The target was CsgC, a curli assembly protein from Hymenobacter. The site was a mostly extended stretch of its chain, rich in serine, glutamine and arginine, with a short loop between two strands.

Target sequence: MKRVPLVLAALLAQPGGAFVQVPVPPCQARLELTQHDQLLTVAGHCRSTAPAPAHYRYQLLVTRQSRAGRSQNSQGGEFMLLPNQDLVLSQVRVSALAHDEYQAKLLIFDLQGQIVARDSAGQGTAMH

The starting design was a 76-residue minibinder: MTAVELFKQFLADVRRAAAEGVEVEVVSGEQPADDPNELEFWAQATYRYADGSINIVRLEFNPESSREVLAWIRAQ

The predicted pose of the binder on its target:
């Protein structure tokens, strides 16, 4: 049962069935990968899309697979994000060797532990 | 970089952080590899900073590298 009135406002008022609104994320997570020579720098960013200050937690995870084995760097902490702020949370520097595989993940959590934003990036194709 | 060099760098980083007053916890062990006749050495350092932030660094060596690292450790 779908009725589309001539004005958009009437569509929004129509009780056409159960409709769950998808929450607008309060922030955006972004990984910035910069390579210079044989050095890869992975920086974690969080930009506010909310009208008010909010507190979050973050985790920046960088893994490296090499011939010797695997390494994992996990950085995390709490931060406050102001409206319209774009904040650099932390950064990890790793050697960018041609045969190594890298994976990076940035997670942003609210204080209840719910993930509210994420980003990921990789170099090399893992068979996983 | 060799497995021994990676482990020496891991230890040097731990010592540097401790000298700067950072709370650091180091744990290590061996775990079974995919081949059940092989073992993999691992080490993990947890750094806790005064602002409440945490950094965790974990190394896991393949069996050949594990033998090299463990041999170096025993020689110290």
């Amino acid at each position: 049962m779908k009725r589309v009135p001539l004005v958009l406002a009437a569509l929004l008022a129509q009780p056409g069935g159960a409709f769950v609104q998808v929450p607008v994320p309060p922030c955006q997570a972004r990984l910035e990968l910069t390579q210079h020579d044989q050095l890869l720098t992975v920086a974690g960013h969080c930009r506010s899309t909310a009208p008010a200050p909010a507190h979050y937690r973050y985790q920046l995870l960088v893994t490296r697979q090499s011939r010797a084995g695997r390494s994992q760097n996990s950085q995390g902490g709490e931060f406050m994000l102001l409206p319209n702020q774009d904040l650099v949370l932390s950064q990890v520097r790793v050697s960018a060797l041609a045969h190594d595989e890298y994976q990076a993940k940035l997670l942003i959590f609210d204080l209840q532990g719910q993930i509210v934003a994420r980003d990921s990036a990789g170099q090399g194709t893992a068979m996983h | 970089m060799t497995a021994v060099e990676l482990f020496k760098q891991f230890l040097a980083d731990v010592r540097r952080a401790a000298a700067e007053g950072v709370e650091v916890e180091v744990v290590s062990g061996e775990q079974p590899a995919d081949d059940p006749n092989e073992l993999e050495f691992w080490a993990q350092a947890t750094y806790r900073y005064a602002d409440g932030s945490i950094n965790i660094v974990r190394l896991e060596f393949n069996p050949e590298s594990s033998r090299e690292v463990l041999a170096w450790i025993r020689a110290q």

All structures and binding effects described here were computed, and none was measured.

In the starting model, the binder's third strand paired with a target strand: binder I54, I56, R58 and E60 made backbone hydrogen bonds with target G76, S74, Q72 and R70, respectively. Binder N55 and L59 rested against target Q75 and S71, while binder N62 and S65 held the target loop around A68. Each mutant was built on the best design so far, which I'll call the working design, and compared with it.

The first mutant was A3E, in the binder's first helix, where the alanine had only grazed target A68. Carrying A3E, the binder was predicted to be severely impaired in binding. The model could no longer place it on the target with confidence, so there were no new contacts to interpret. Possibly a long, charged side chain did not fit so near the target loop. The alanine stayed.

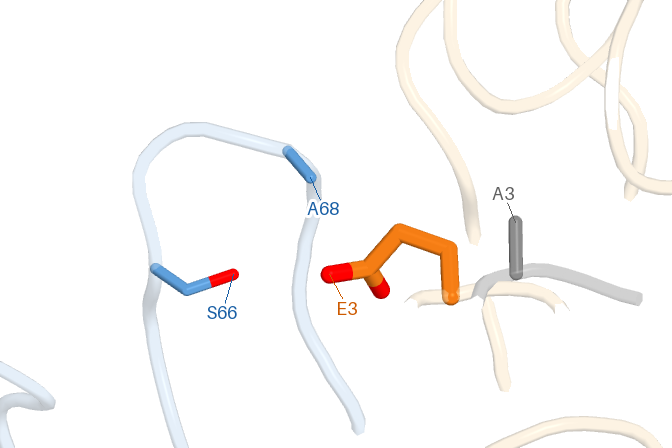
A3E with target S66 and A68; close-ups show the old side chain in gray, the new one in orange and target residues in blue. Throughout, dashed lines are the polar contacts of just the one model drawn; some don't hold up in repeat predictions, and the text doesn't count them.

S53A/I56L changed the pairing strand. Binder S53 had brushed target G76 and G77, and I56 had bonded through its backbone to target S74. No effect on affinity was expected from the pair, and it was not kept. A53 still brushed G76, and L56 preserved the pairing with S74. Main-chain hydrogen bonds do not directly involve the side chain, which probably explains the tolerance.

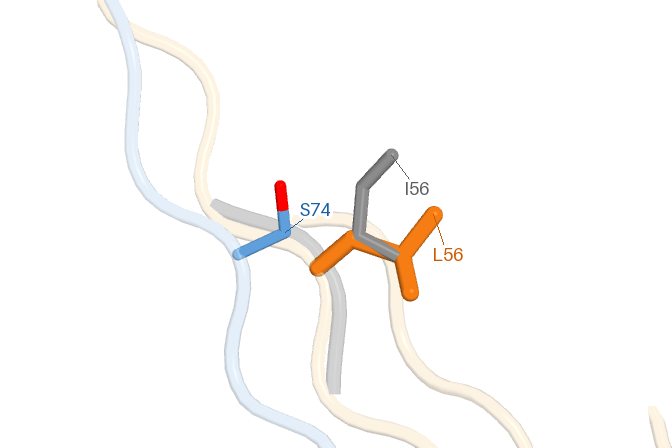
The binder's I56L change beside target S74.

V57Q put a polar side chain on the same strand, where the valine had made faint contact with target Q72 and N73. When it was introduced, the modelled complex was about as tight as before. The glutamine made the same faint contacts, apparently finding no useful partner among the neighbouring amides, and the working design kept V57.

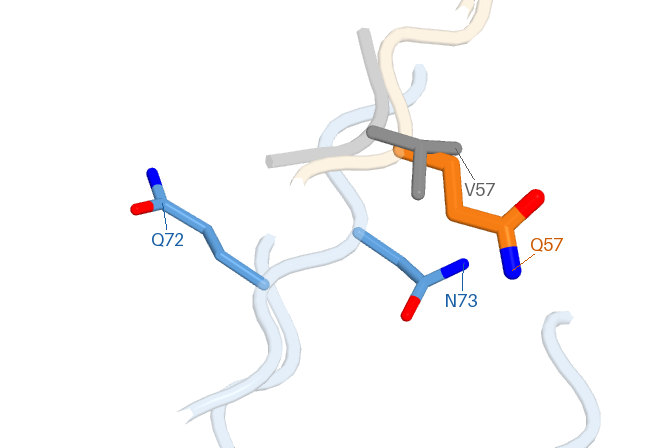
V57Q, shown with target Q72 and N73.

E60Q removed the charge from a binder residue that had both a backbone bond and a salt bridge to target R70. With this change, the binder was predicted to bind much as before. Q60 kept the backbone bond and lay against R70, while binder F61 settled onto target A68. Either those contacts compensated or the salt bridge was worth little here. E60 stayed.

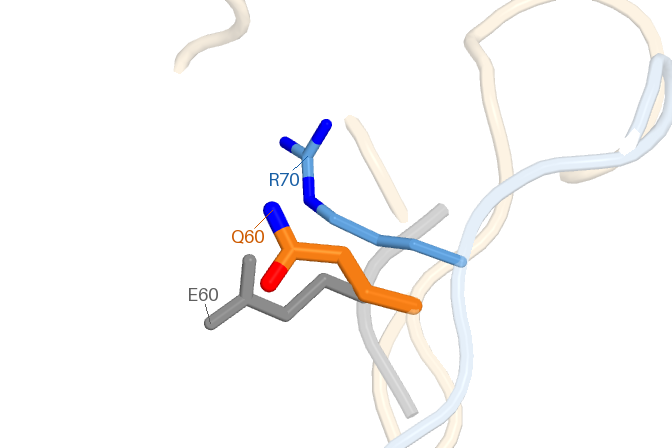
E60Q on the binder, with target R70.

L59I moved the branch point of a hydrophobic strand residue that had rested on target S71. Carrying it, the binder was essentially unchanged in computed binding. I59 still lay on S71, and binder M1 and V57 came into closer contact with target L97 and N73, respectively. The added contacts brought no evident benefit, and the change was left out.

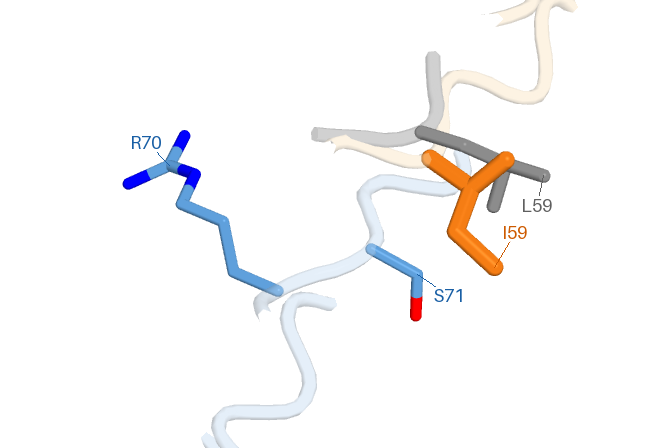
L59I alongside target R70 and S71.

A3K placed a positive charge on the first helix, where alanine had skimmed target A68. The predicted effect on affinity was strongly detrimental, and the mutant was dropped. The lysine also just skimmed A68, so the contacts did not explain the loss. Since glutamate and lysine both fared badly, size or the burial of any charge seems a likelier cause than the sign of the charge.

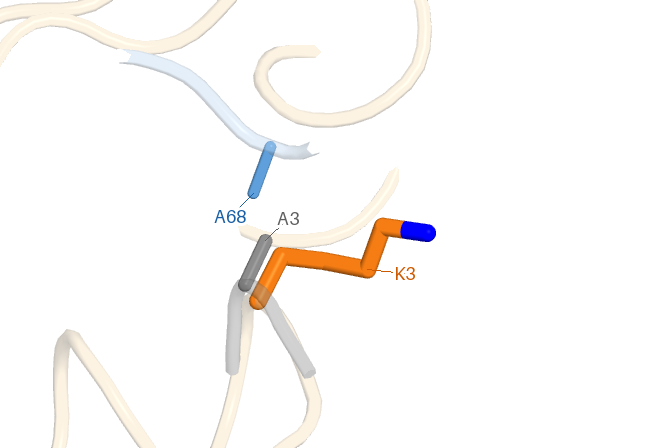
A3K near target A68, with the old binder laid onto the new pose.

I54T/E68D combined a strand change with one in the binder's second helix. I54 had paired with the backbone of target G76, while binder E68 had no lasting contact with the target. With both introduced, the complex was predicted to be tighter, and this became the working design. T54 kept the pairing, and D68 had no lasting contact either. Binder V57 closed onto target N73, while the salt bridge from binder E60 to target R70 disappeared. Threonine suits exposed strands, being both branched and polar, but neither change was tried alone, so neither can take the credit.

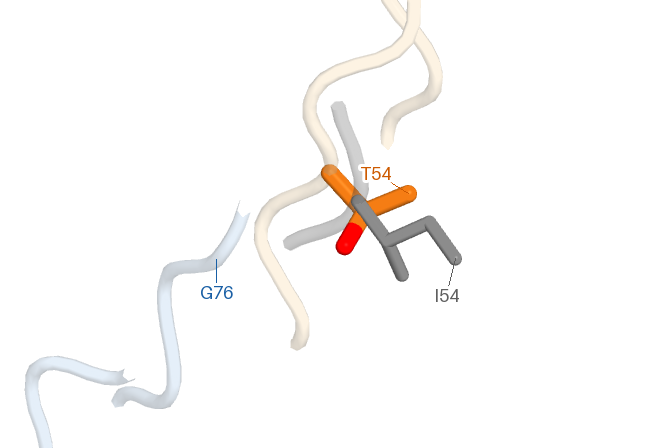
The I54T change opposite target G76.

In M1L/F61M, the binder's first residue had lightly touched target S95 and L97, and F61, at the end of the pairing strand, had lightly touched target A68 and G69. This mutant was expected to bind about as readily as the working design. Both replacements made the same marginal contacts, suggesting that trading one sizeable hydrophobic group for another altered little. Neither was retained.

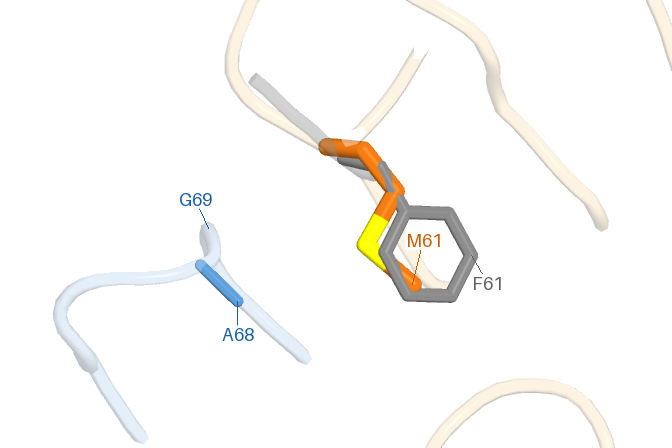
F61M next to target A68 and G69.

R58N shortened a residue in the middle of the binder's pairing strand, whose backbone had bonded to target Q72. Carrying R58N, the binder was greatly impaired in predicted binding, so the arginine stayed. The backbone bond survived, but binder V57 lost its close contact with target N73. That seems little for so large a drop. Asparagine's low preference for strands may have contributed.

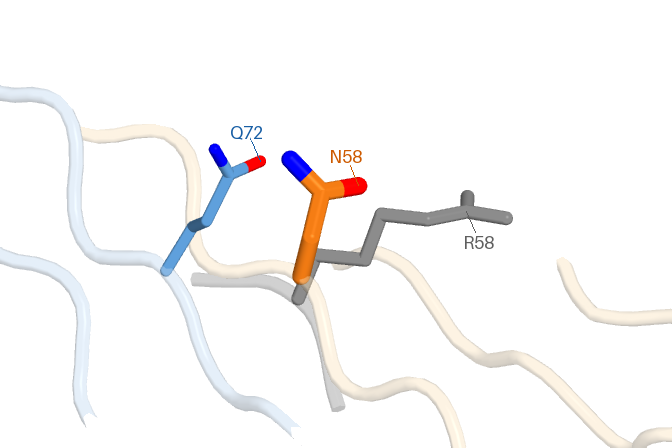
R58N across from target Q72.

F61A removed the aromatic ring that had grazed target A68 and G69. The computed effect on affinity was beneficial, and the change joined the working design. A61 made the same slight contacts, but elsewhere binder E60 lay against target R70 and regained its salt bridge, and E40, on the binder's second strand, also formed one with R70. Removing bulk may have let the surfaces settle together, which the still sizeable methionine would not have allowed.

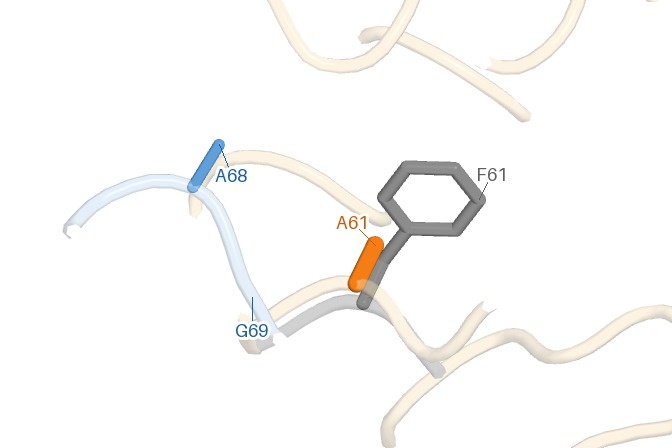
F61A, shown with target A68 and G69.

L6E put an acid on the binder's first helix, where leucine had only just reached target R64. When it was introduced, the modelled complex was tighter, and L6E was carried forward. E6 formed a salt bridge with R64. The likely reason for the gain was that a hydrophobic group with little to offer the arginine's charged tip had become a complementary partner.

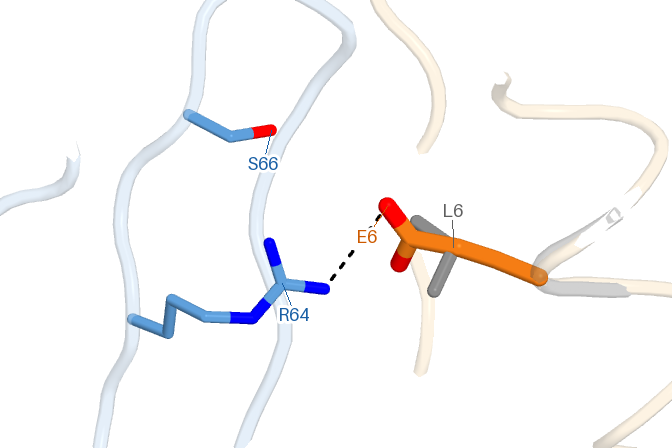
L6E with target R64 and S66.

E40Q neutralised the binder's second-strand glutamate, which had been bridging to target R70. The binder was then predicted to bind the target about as before. Q40 had no persistent target contact, and binder E60 and S65 sat less snugly against target R70 and A68. The E40 bridge appeared dispensable, perhaps because E60 still supplied a countercharge. The working design kept E40.

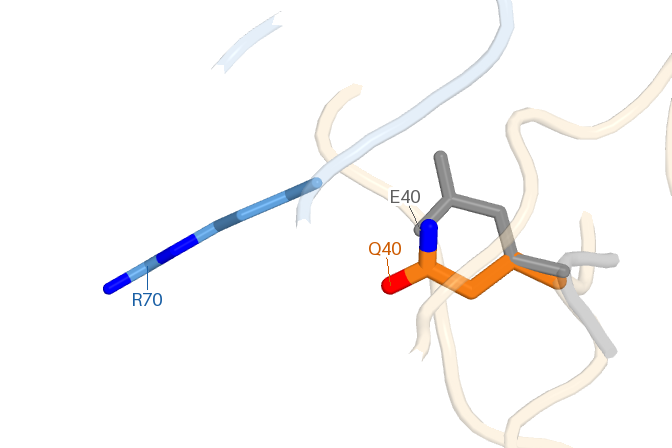
The binder's E40Q change and target R70.

E6K reversed the charge of the binder residue that had formed the salt bridge with target R64. Carrying it, the binder was impaired in modelled binding, and E6 stayed. The lysine hydrogen-bonded to target S66, but also brought a positive charge close to R64. Glutamate had now outperformed both leucine and lysine, supporting charge complementarity as the explanation at this position.

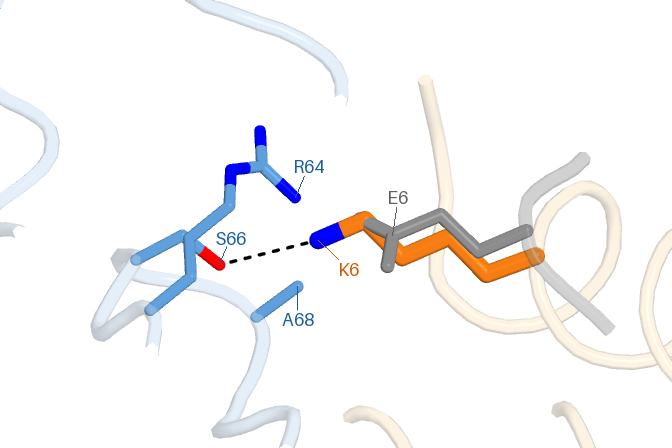
E6K among target R64, S66 and A68.

E6P/E60K replaced the binder glutamates that had bridged to target R64 and R70, respectively. The expected effect on affinity was severely detrimental, and the pair was discarded. P6 made no stable target contact, K60 kept only the backbone bond to R70, and binder E40 lost its bridge too. Both arginines had thus lost their acidic partners, and proline may also have distorted the helix. The damage could not be divided between the changes.

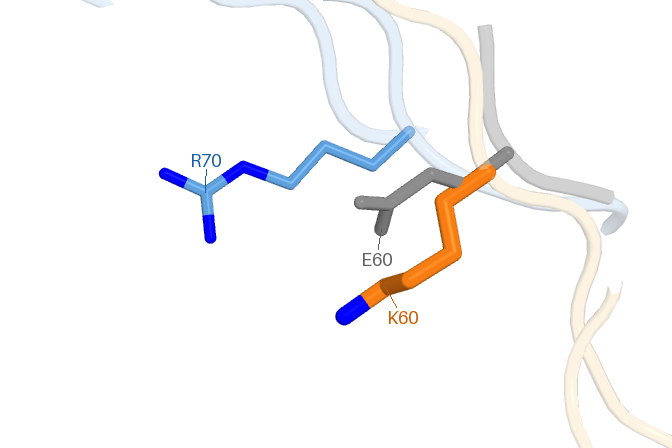
The E60K change beside target R70.

N55L made a binder strand residue hydrophobic where it had leaned on target Q75. With leucine introduced, the complex was predicted to be about as tight as before. L55 leaned on Q75 as well, and binder V57 sat closer to target N73. The contact with Q75 apparently did not need an amide, and the change was not adopted.

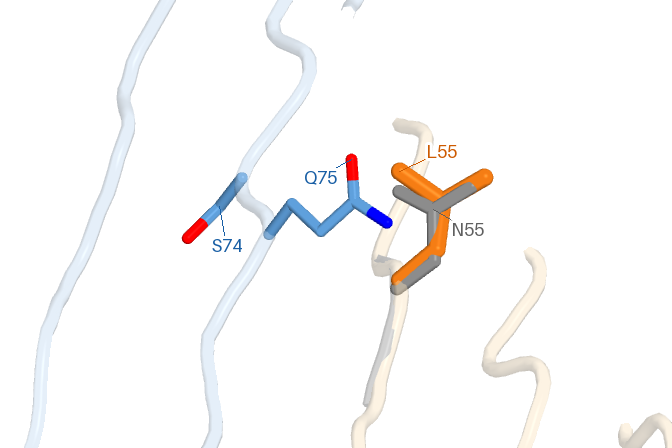
N55L near target S74 and Q75.

N55F replaced that same asparagine, against target Q75, with an aromatic residue. This binder was expected to engage the target about as readily as the working design. The ring spread across target S74 as well as Q75, but covering more of this polar surface seemed to offer little. N55 remained.

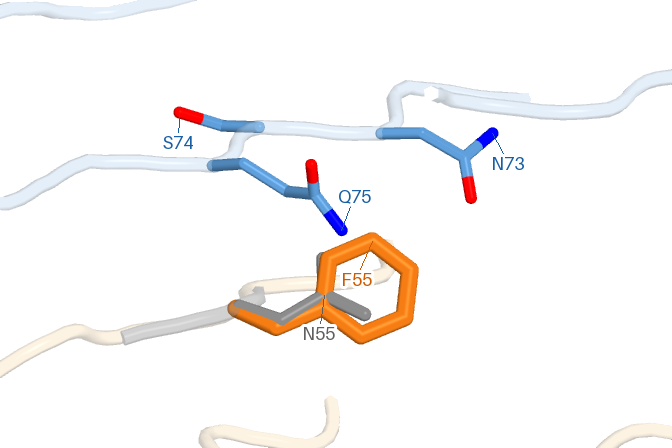
N55F with target N73, S74 and Q75.

L39Y/T54R changed a second-strand binder residue with no consistent target contact, along with the one paired to target G76. Carrying both, the binder was effectively unchanged in predicted binding, and neither was kept. Y39 found no consistent contact, R54 maintained the backbone bond, and binder S65 eased away from target A68. Isoleucine, threonine and arginine had all supported the pairing, suggesting that position 54 worked mainly through its backbone.

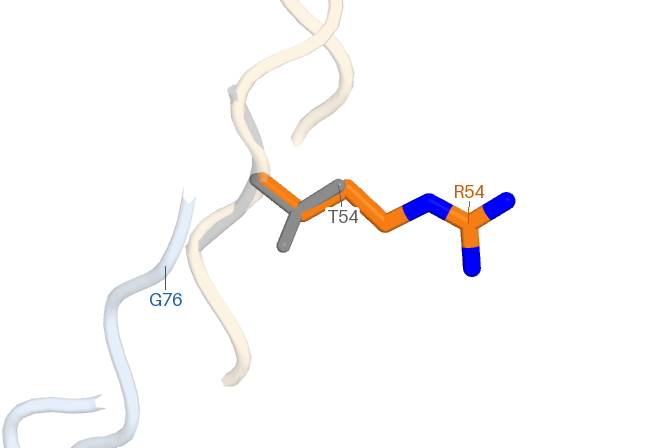
T54R opposite target G76.

R58E/E60K reversed both charges at binder positions whose backbones had paired with target Q72 and R70; E60 had also held R70 through its side chain. The computed effect on affinity was detrimental, and the mutant was set aside. The backbone bonds persisted, but K60 no longer lay against R70, and the salt bridges from positions 40 and 60 were gone. Lysine facing arginine is a plausible cause, given that neutral Q60 had been tolerated earlier, though losing R58 may also have mattered.

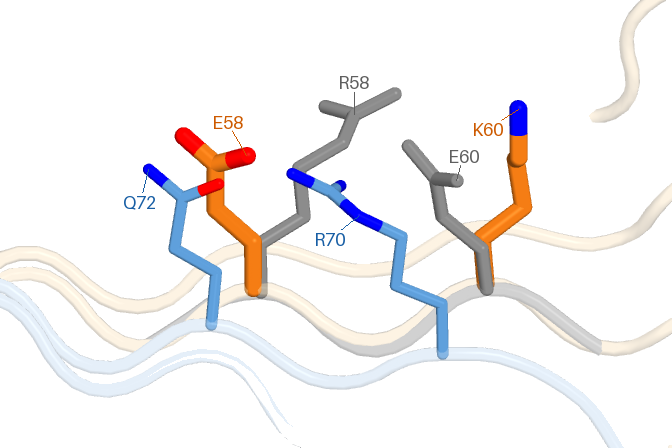
E60K and R58E with target R70 and Q72.

The best design overall was the one reached with L6E, carrying L6E/I54T/F61A/E68D. It was predicted to bind far better than the start, and its interface was modelled with confidence.

Final sequence: MTAVEEFKQFLADVRRAAAEGVEVEVVSGEQPADDPNELEFWAQATYRYADGSTNIVRLEANPESSRDVLAWIRAQ

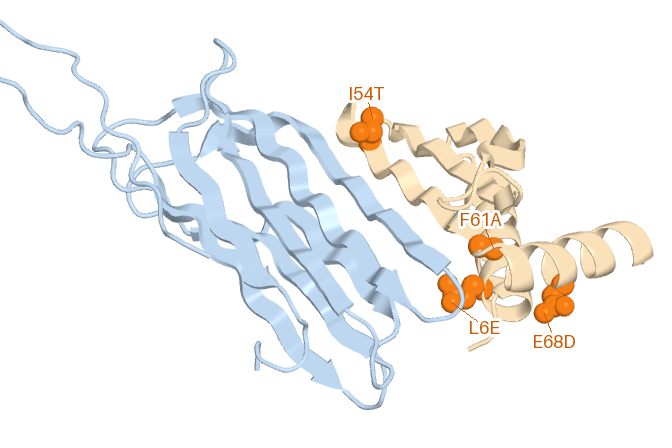
The whole final complex, with the target in pale blue, the binder in pale orange and side chains that differ from the start as orange spheres.

For this target, the predictions favored a binder strand pairing through positions 54, 56, 58 and 60 with target G76, S74, Q72 and R70, with binder N62 and S65 holding the target's R67 and A68 loop. N62 and S65 were never varied, so their side-chain needs remain open. The changes tried from 53 to 57 and at 59 were tolerated, but extra hydrophobic surface at 55 gained nothing. Arginine was the safest choice at 58.

Around that strand, the predictions favored glutamate at binder position 6 facing target R64, a small alanine at both 3 and 61, and an acidic or neutral polar residue at 60 facing target R70, with the acid at 40 optional. They argued against long charged residues at 3, asparagine at 58 and lysine at 6. Proline at 6 and lysine at 60 also looked worth avoiding, although both were seen only in double mutants.